The target is the GED domain of human dynamin-1-like protein.

Target sequence: CEVIERLIKSYFLIVRKNIQDSVPKAVMHFLVNHVKDTLQSELVGQLYKSSLLDDLLTESEDMAQRRKEAADMLKALQGASQIIAEIRETHL

Starting minibinder sequence: SRRSRDRIKREAREEGIEISPELEEIFDDLFDGIDEAFDAAEEEIEKAAKKGDDDDDDALIAAFEKAYASVVKTVIKKVSIFEAKVSAL

Here is the predicted structure of the unmutated complex.
Amino acid sequence: CEVIERLIKSYFLIVRKNIQDSVPKAVMHFLVNHVKDTLQSELVGQLYKSSLLDDLLTESEDMAQRRKEAADMLKALQGASQIIAEIRETHL
Amino acid sequence: SRRSRDRIKREAREEGIEISPELEEIFDDLFDGIDEAFDAAEEEIEKAAKKGDDDDDDALIAAFEKAYASVVKTVIKKVSIFEAKVSAL
Repeated sequence: CEVIERLIKSYFLIVRKNIQDSVPKAVMHFLVNHVKDTLQSELVGQLYKSSLLDDLLTESEDMAQRRKEAADMLKALQGASQIIAEIRETHL
Repeated sequence: SRRSRDRIKREAREEGIEISPELEEIFDDLFDGIDEAFDAAEEEIEKAAKKGDDDDDDALIAAFEKAYASVVKTVIKKVSIFEAKVSAL
């Protein structure tokens, strides 16, 4: 429970930081291209990718839990990088 | 999120876009709304972690999913309001 709590909190903070860093760029791109982009669709899409955490928590706790913790952290970092890349690529 | 707002002001000047008081208020509503959504979600996750036993992973995950869905719903709402206000200018 505490391990999963730390992973969830770490993931949430990464997502929060990435959204906060990316929102100004997305806003500026929207103002310039006021017709082309759906800021909502892109940010929501990245937020929904986190549902994989629920699927991974149904496995055995022993060694699977340690691998699961590492995999969840890697996914969180990959998800954050993907949100930034998609916002920059689509809006810039 | 003062740093984020300062970045927008710099980039607007580079694009030749003037930031009126009305537009600045629209930015503030968006940024503040998103920050408040994350703050509320973090508080709900923290309460769930303290309320449950260390072995109650299902409750913690459910609280996370509920809090995350609430953030998503709030972000959608705030972005929609932002887009509507900007388009009306």

All structures and shifts in binding described here were predicted by computation, not observed in experiments.

Trial 1 made the binder changes F31->L in helix 2 and D57->Y and V72->L in helix 3. It ranked as poorly as the starting design, which remained the baseline. Neither design could be placed on the target with confidence, so no contacts could be assigned to the new leucines or the tyrosine.

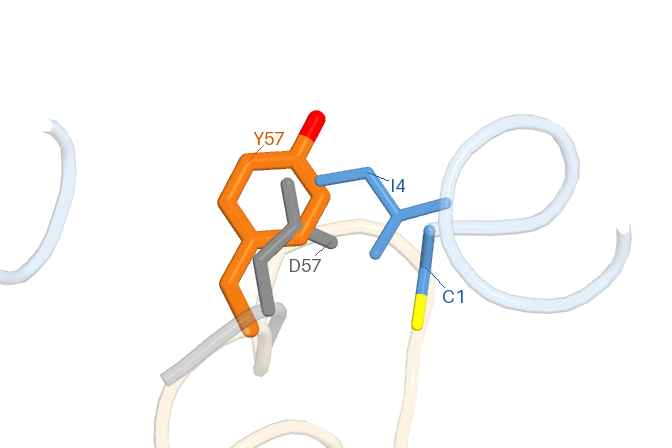
D57->Y near target C1 and I4, with the old binder overlaid on the new pose (old side chain gray, new one orange, target residues blue). Dashes in these pictures mark polar contacts in a single prediction; the text follows the consensus of the predictions, so the two can differ.

Trial 2 combined I8->M in helix 1 with I61->K and S80->T in helix 3. Predicted binding was unchanged. A more flexible side chain, a new positive charge and an extra methyl group left the binding mode unresolved.

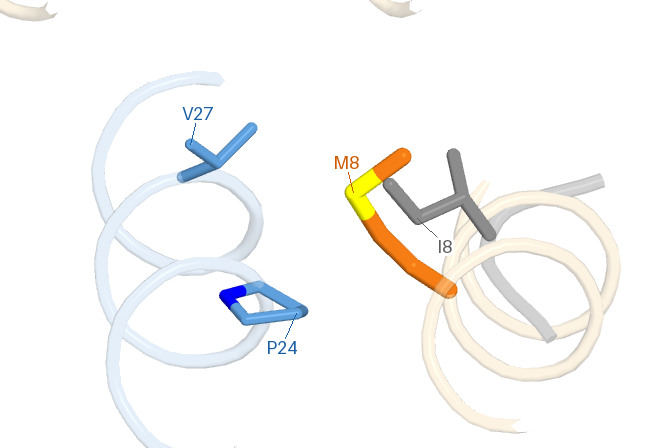
Overlay of I8->M beside target P24 and V27.

Trial 3 tried F38->L in helix 2 with A62->K and K78->E in helix 3, and the rank stayed just as low. Removing an aromatic ring and rearranging charges produced no reliable pose.

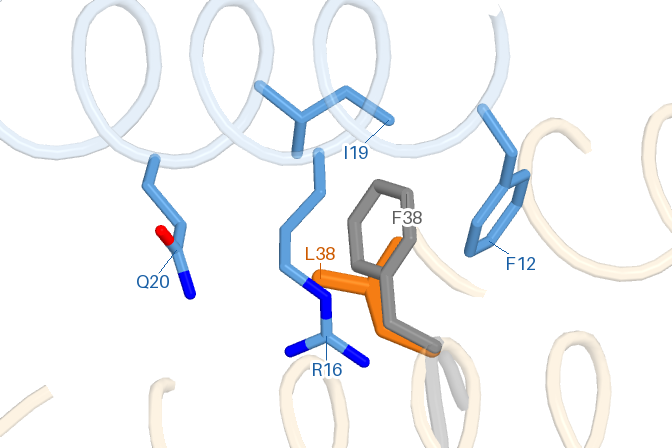
Overlay of F38->L with target F12, R16, I19 and Q20.

In trial 4, helix 2 received D35->W and F38->D, and helix 3 received Y68->W. Predicted affinity did not move. Tryptophan can bury a broad surface, but adding two gave no dependable interface.

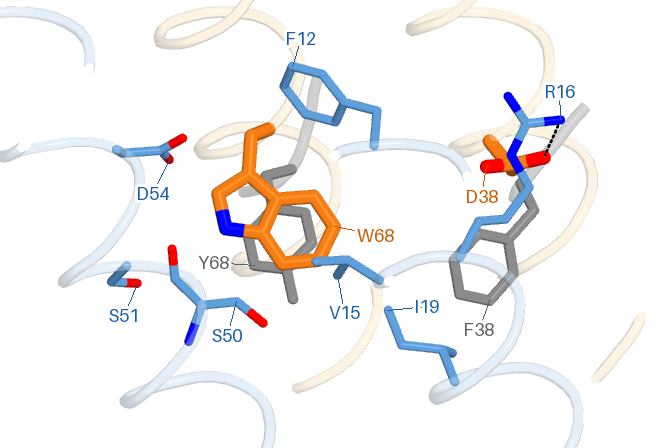
Y68->W and F38->D with target residues including F12, V15, R16 and I19.

Trial 5 paired D35->W in helix 2 with V72->L and V75->F in helix 3. It ranked level with the start. All three changes added hydrophobic bulk, yet the binder's placement stayed uncertain.

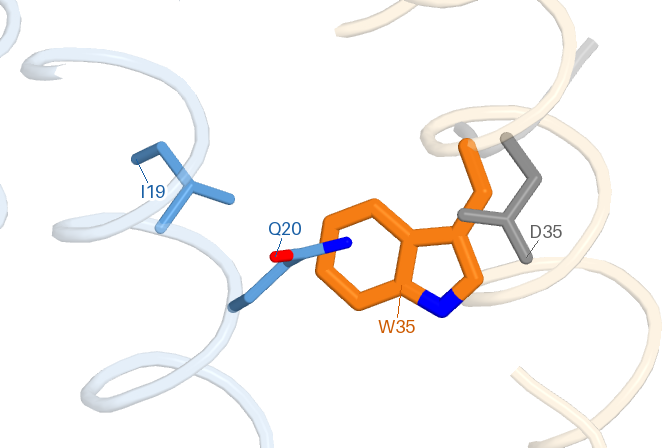
Overlay of D35->W near target I19 and Q20.

Trial 6 brought together F38->L in helix 2 and E65->R and I76->Q in helix 3. It ranked slightly higher and became the baseline. The pose was still too uncertain for contacts to explain the gain. F38->L had brought no improvement in trial 3, so the accompanying changes, here a charge reversal and a more polar side chain, may have mattered.

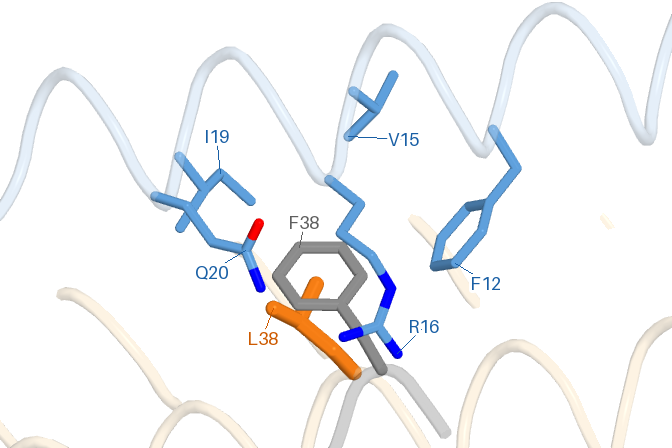
F38->L among target F12, V15, R16, I19 and Q20.

Trial 7 added E11->A and E15->K in helix 1 and A41->F in helix 2, and predicted affinity fell. The set removed two acidic groups and put a ring in place of a methyl, but without a trustworthy pose the cause was unclear.

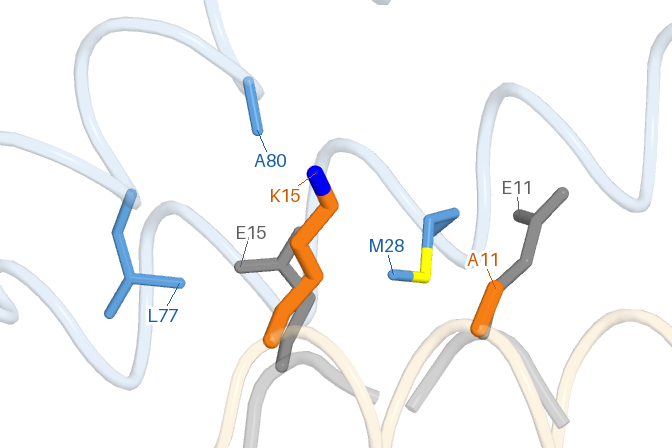
Overlay of E15->K and E11->A with target M28, L77 and A80.

Trial 8 altered helix 3 through L60->F, I61->H and Y68->M. It ranked lower than the baseline. Two aliphatic side chains became rings and a ring became a flexible chain, with no reliable contacts to account for the drop.

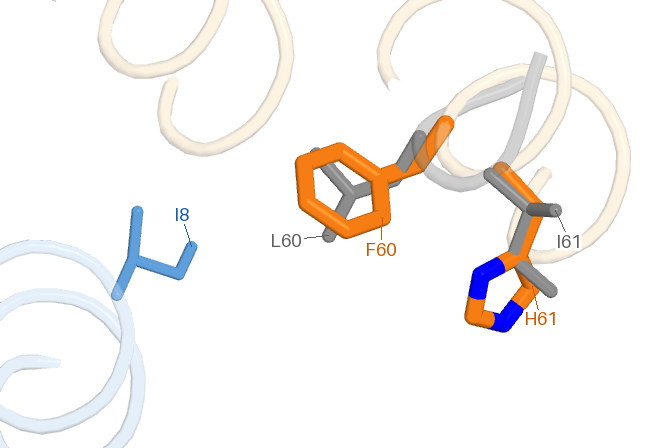
Overlay of L60->F and I61->H near target I8.

Trial 9 made L23->V in helix 2, D56->N in a loop and D57->L in helix 3. Predicted binding was reduced. Losing two negative charges or shortening the leucine could have been responsible, but the complex was too ill-defined to tell.

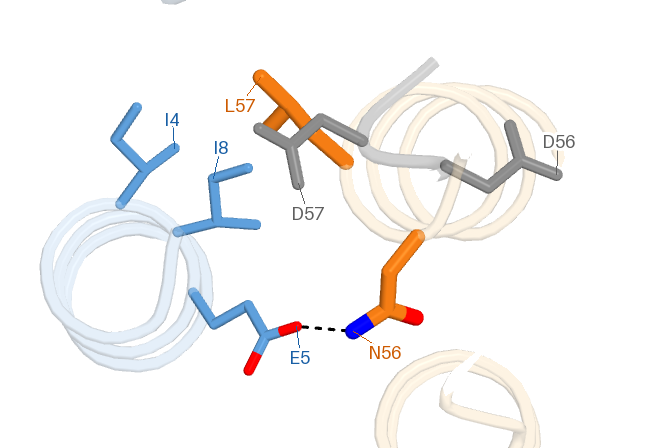
Overlay of D57->L and D56->N with target I4, E5 and I8.

With I8->L in helix 1, I17->R in the following loop and L60->V in helix 3, trial 10 ranked lower. Putting a charge in place of isoleucine was the sharpest chemical shift, although no firm pose tied the loss to it.

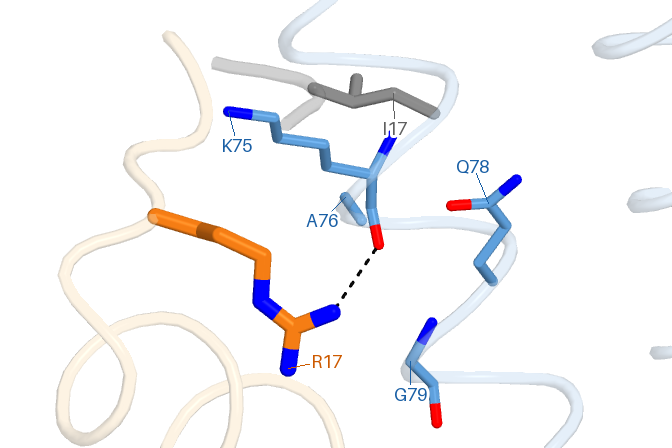
Overlay of I17->R with target K75, A76, Q78 and G79.

Trial 11 introduced S1->Y at the binder's N-terminus and I8->F and A12->M in helix 1. Predicted affinity fell. Each side chain grew, so crowding was one possible reason, but the uncertain pose could not confirm it.

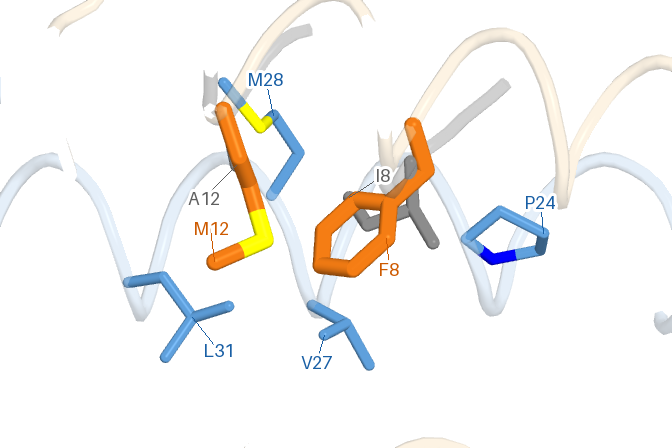
Overlay of I8->F and A12->M beside target P24, V27, M28 and L31.

Trial 12 shortened a side chain in each of the three helices, with I8->V, E42->D and E83->A. Predicted binding was about the same, and the baseline stood. The trimmed binder still had no well-defined place on the target.

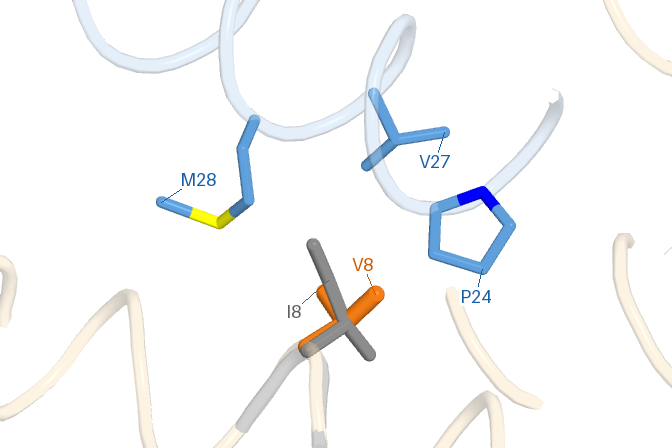
Overlay of I8->V near target P24, V27 and M28.

Trial 13 placed L30->I, F31->H and L38->W in helix 2, and the design ranked lower. Histidine is more polar than phenylalanine and tryptophan much larger than leucine, but there were no dependable contacts by which to judge either.

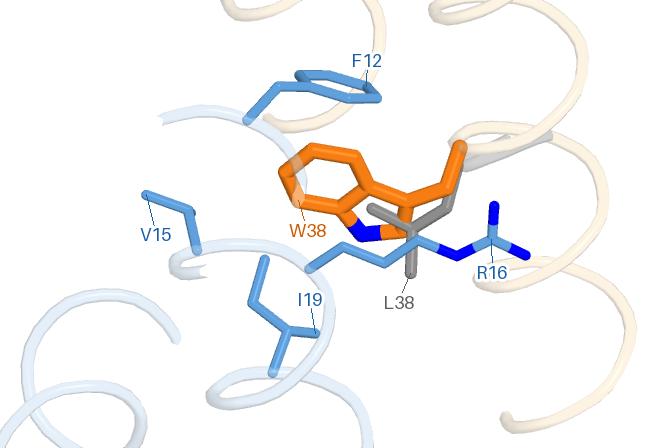
Overlay of L38->W with target F12, V15, R16 and I19.

Trial 14 made E11->Q in helix 1 and A59->L and E83->K in helix 3. Predicted binding improved, and all three were carried forward. The binder now had a pose clear enough to read: its Q11 lay against target M28 and its K83 against target F30, while its L59 made no consistent contact with the target. Neutral glutamine is plausibly easier than glutamate to hold beside a methionine, and lysine's long carbon chain can rest on an aromatic ring. None of the three was tested alone, however, so the gain belonged to the set.

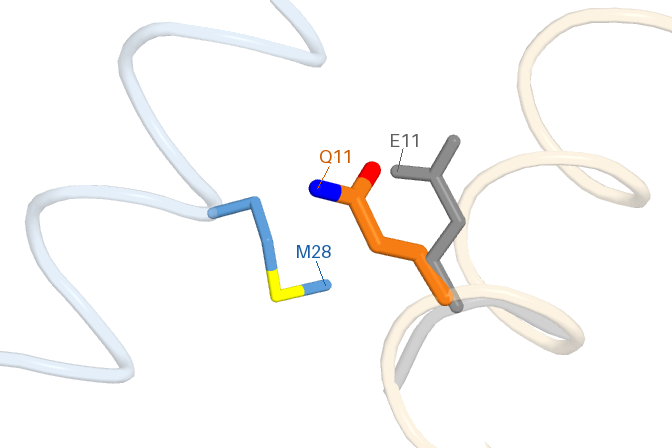
Overlay of E11->Q beside target M28.

Trial 15 combined A41->G in helix 2 with F64->L and Y68->E in helix 3. Predicted affinity rose, making this the baseline. Binder A41 had packed against target F12, which G41 only grazed. Binder L64 kept the phenylalanine's contacts with target I8, Y11 and F12. Binder Y68 had rested on target V15, whereas E68 lay against target Y11 and formed a hydrogen bond with it, a natural pairing for a carboxylate and a tyrosine.

Elsewhere, binder V71 gained contact with target F12, while binder D35 lost its hydrogen bond to target Q20 and binder L60 left target I4. The smaller side chains may have let the helices settle differently around target Y11 and F12, though their separate effects were unknown.

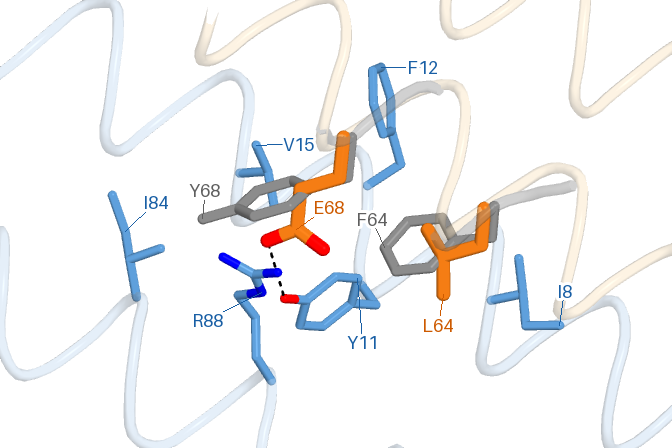
Overlay of F64->L and Y68->E with target residues including I8, Y11, F12 and V15.

Trial 16 tried S4->P and I8->V in helix 1 with D53->G in a loop. The rank was essentially unchanged, and the changes were not kept. Binder S4 had hydrogen-bonded to the backbone of target Q20, while proline, lacking a hydroxyl, simply leaned on that residue. Binder V8 retained target P24 but no longer reached M28, and position 53 only brushed target C1 either way.

Binder R7 gained a hydrogen bond to the target Q20 backbone, and binder A12 and F31 met target M28 and V23, respectively. Meanwhile, binder E15 and I17 lost target V32, and binder L30 lost target V27. These gains and losses seemed to offset each other.

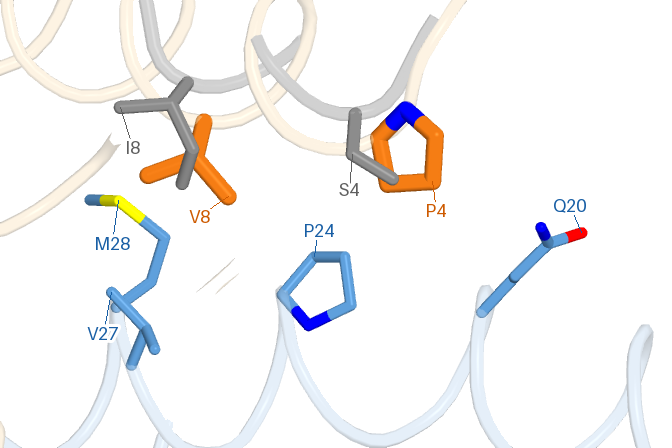
Overlay of I8->V and S4->P with target Q20, P24, V27 and M28.

Trial 17 made A12->W and E15->W in helix 1 and G41->I in helix 2. It ranked far lower, and the baseline was retained. Binder A12 had scarcely reached target M28, whereas W12 covered M28 and L31. Binder W15 traded the glutamate's contact with target V32 for M28, A80 and I84, and binder I41 pressed on target F12, which glycine had only skimmed.

Binder S4 and F31 also gained target P24 and V23, respectively. However, binder R7 lost its salt bridge to target D21, and binder I17 left target L31 and V32 for L77. The added bulk may have displaced helix 1 and its loop, costing more than the new contacts supplied.

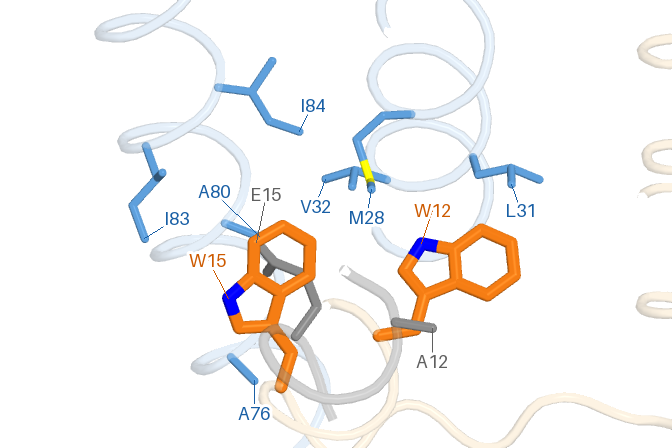
Overlay of E15->W and A12->W with target residues including M28, L31, V32, A80 and I84.

The best design was that of trial 15, carrying E11->Q, F38->L, A41->G, A59->L, F64->L, E65->R, Y68->E, I76->Q and E83->K. It ranked far higher than the start, and its interface was predicted with moderate confidence.

Final sequence: SRRSRDRIKRQAREEGIEISPELEEIFDDLFDGIDEALDAGEEEIEKAAKKGDDDDDDLLIAALRKAEASVVKTVQKKVSIFKAKVSAL

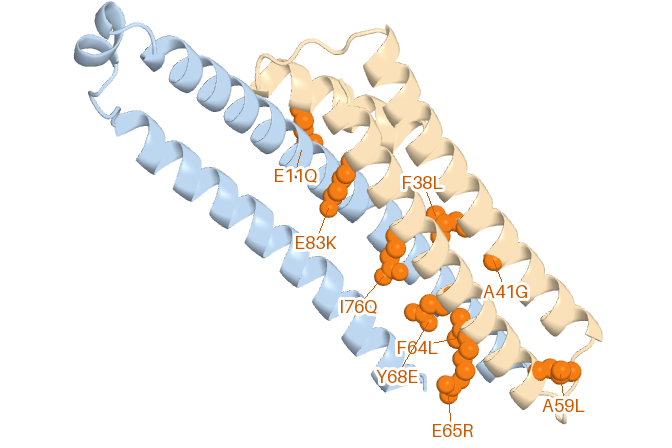
The final complex, with the target pale blue, the binder pale orange and side chains that differ from the start as orange spheres.

Overall, the predictions favored a binder that laid hydrophobic side chains along the target's helical stretch from I4 to V35. Near one end, binder I45, L64 and V71 gathered around target F12. In the middle, binder L38 and V75 met target I19, binder I34 met V23, binder I8 and F31 met P24, and binder L30 and F82 met V27. At the other end, binder I17, L23 and F27 shared target L31, while binder K83 and V86 lay on target F30.

The favored polar side chains complemented their neighbors. Acidic binder D39 and E42 paired with target R16, binder E46 with target K9, and basic binder R7 with target D21. Binder S4 and E68 hydrogen-bonded to the target's Q20 backbone and Y11, respectively, and neutral binder Q11 sat against target M28.

The predictions disfavored every set that put a large side chain at binder position 12 or 41, as well as those with arginine at 17 or tryptophan at 38. Because changes always came in groups, these remained tentative lessons, but they pointed toward moderately sized hydrophobic side chains and well-matched polar partners over added bulk.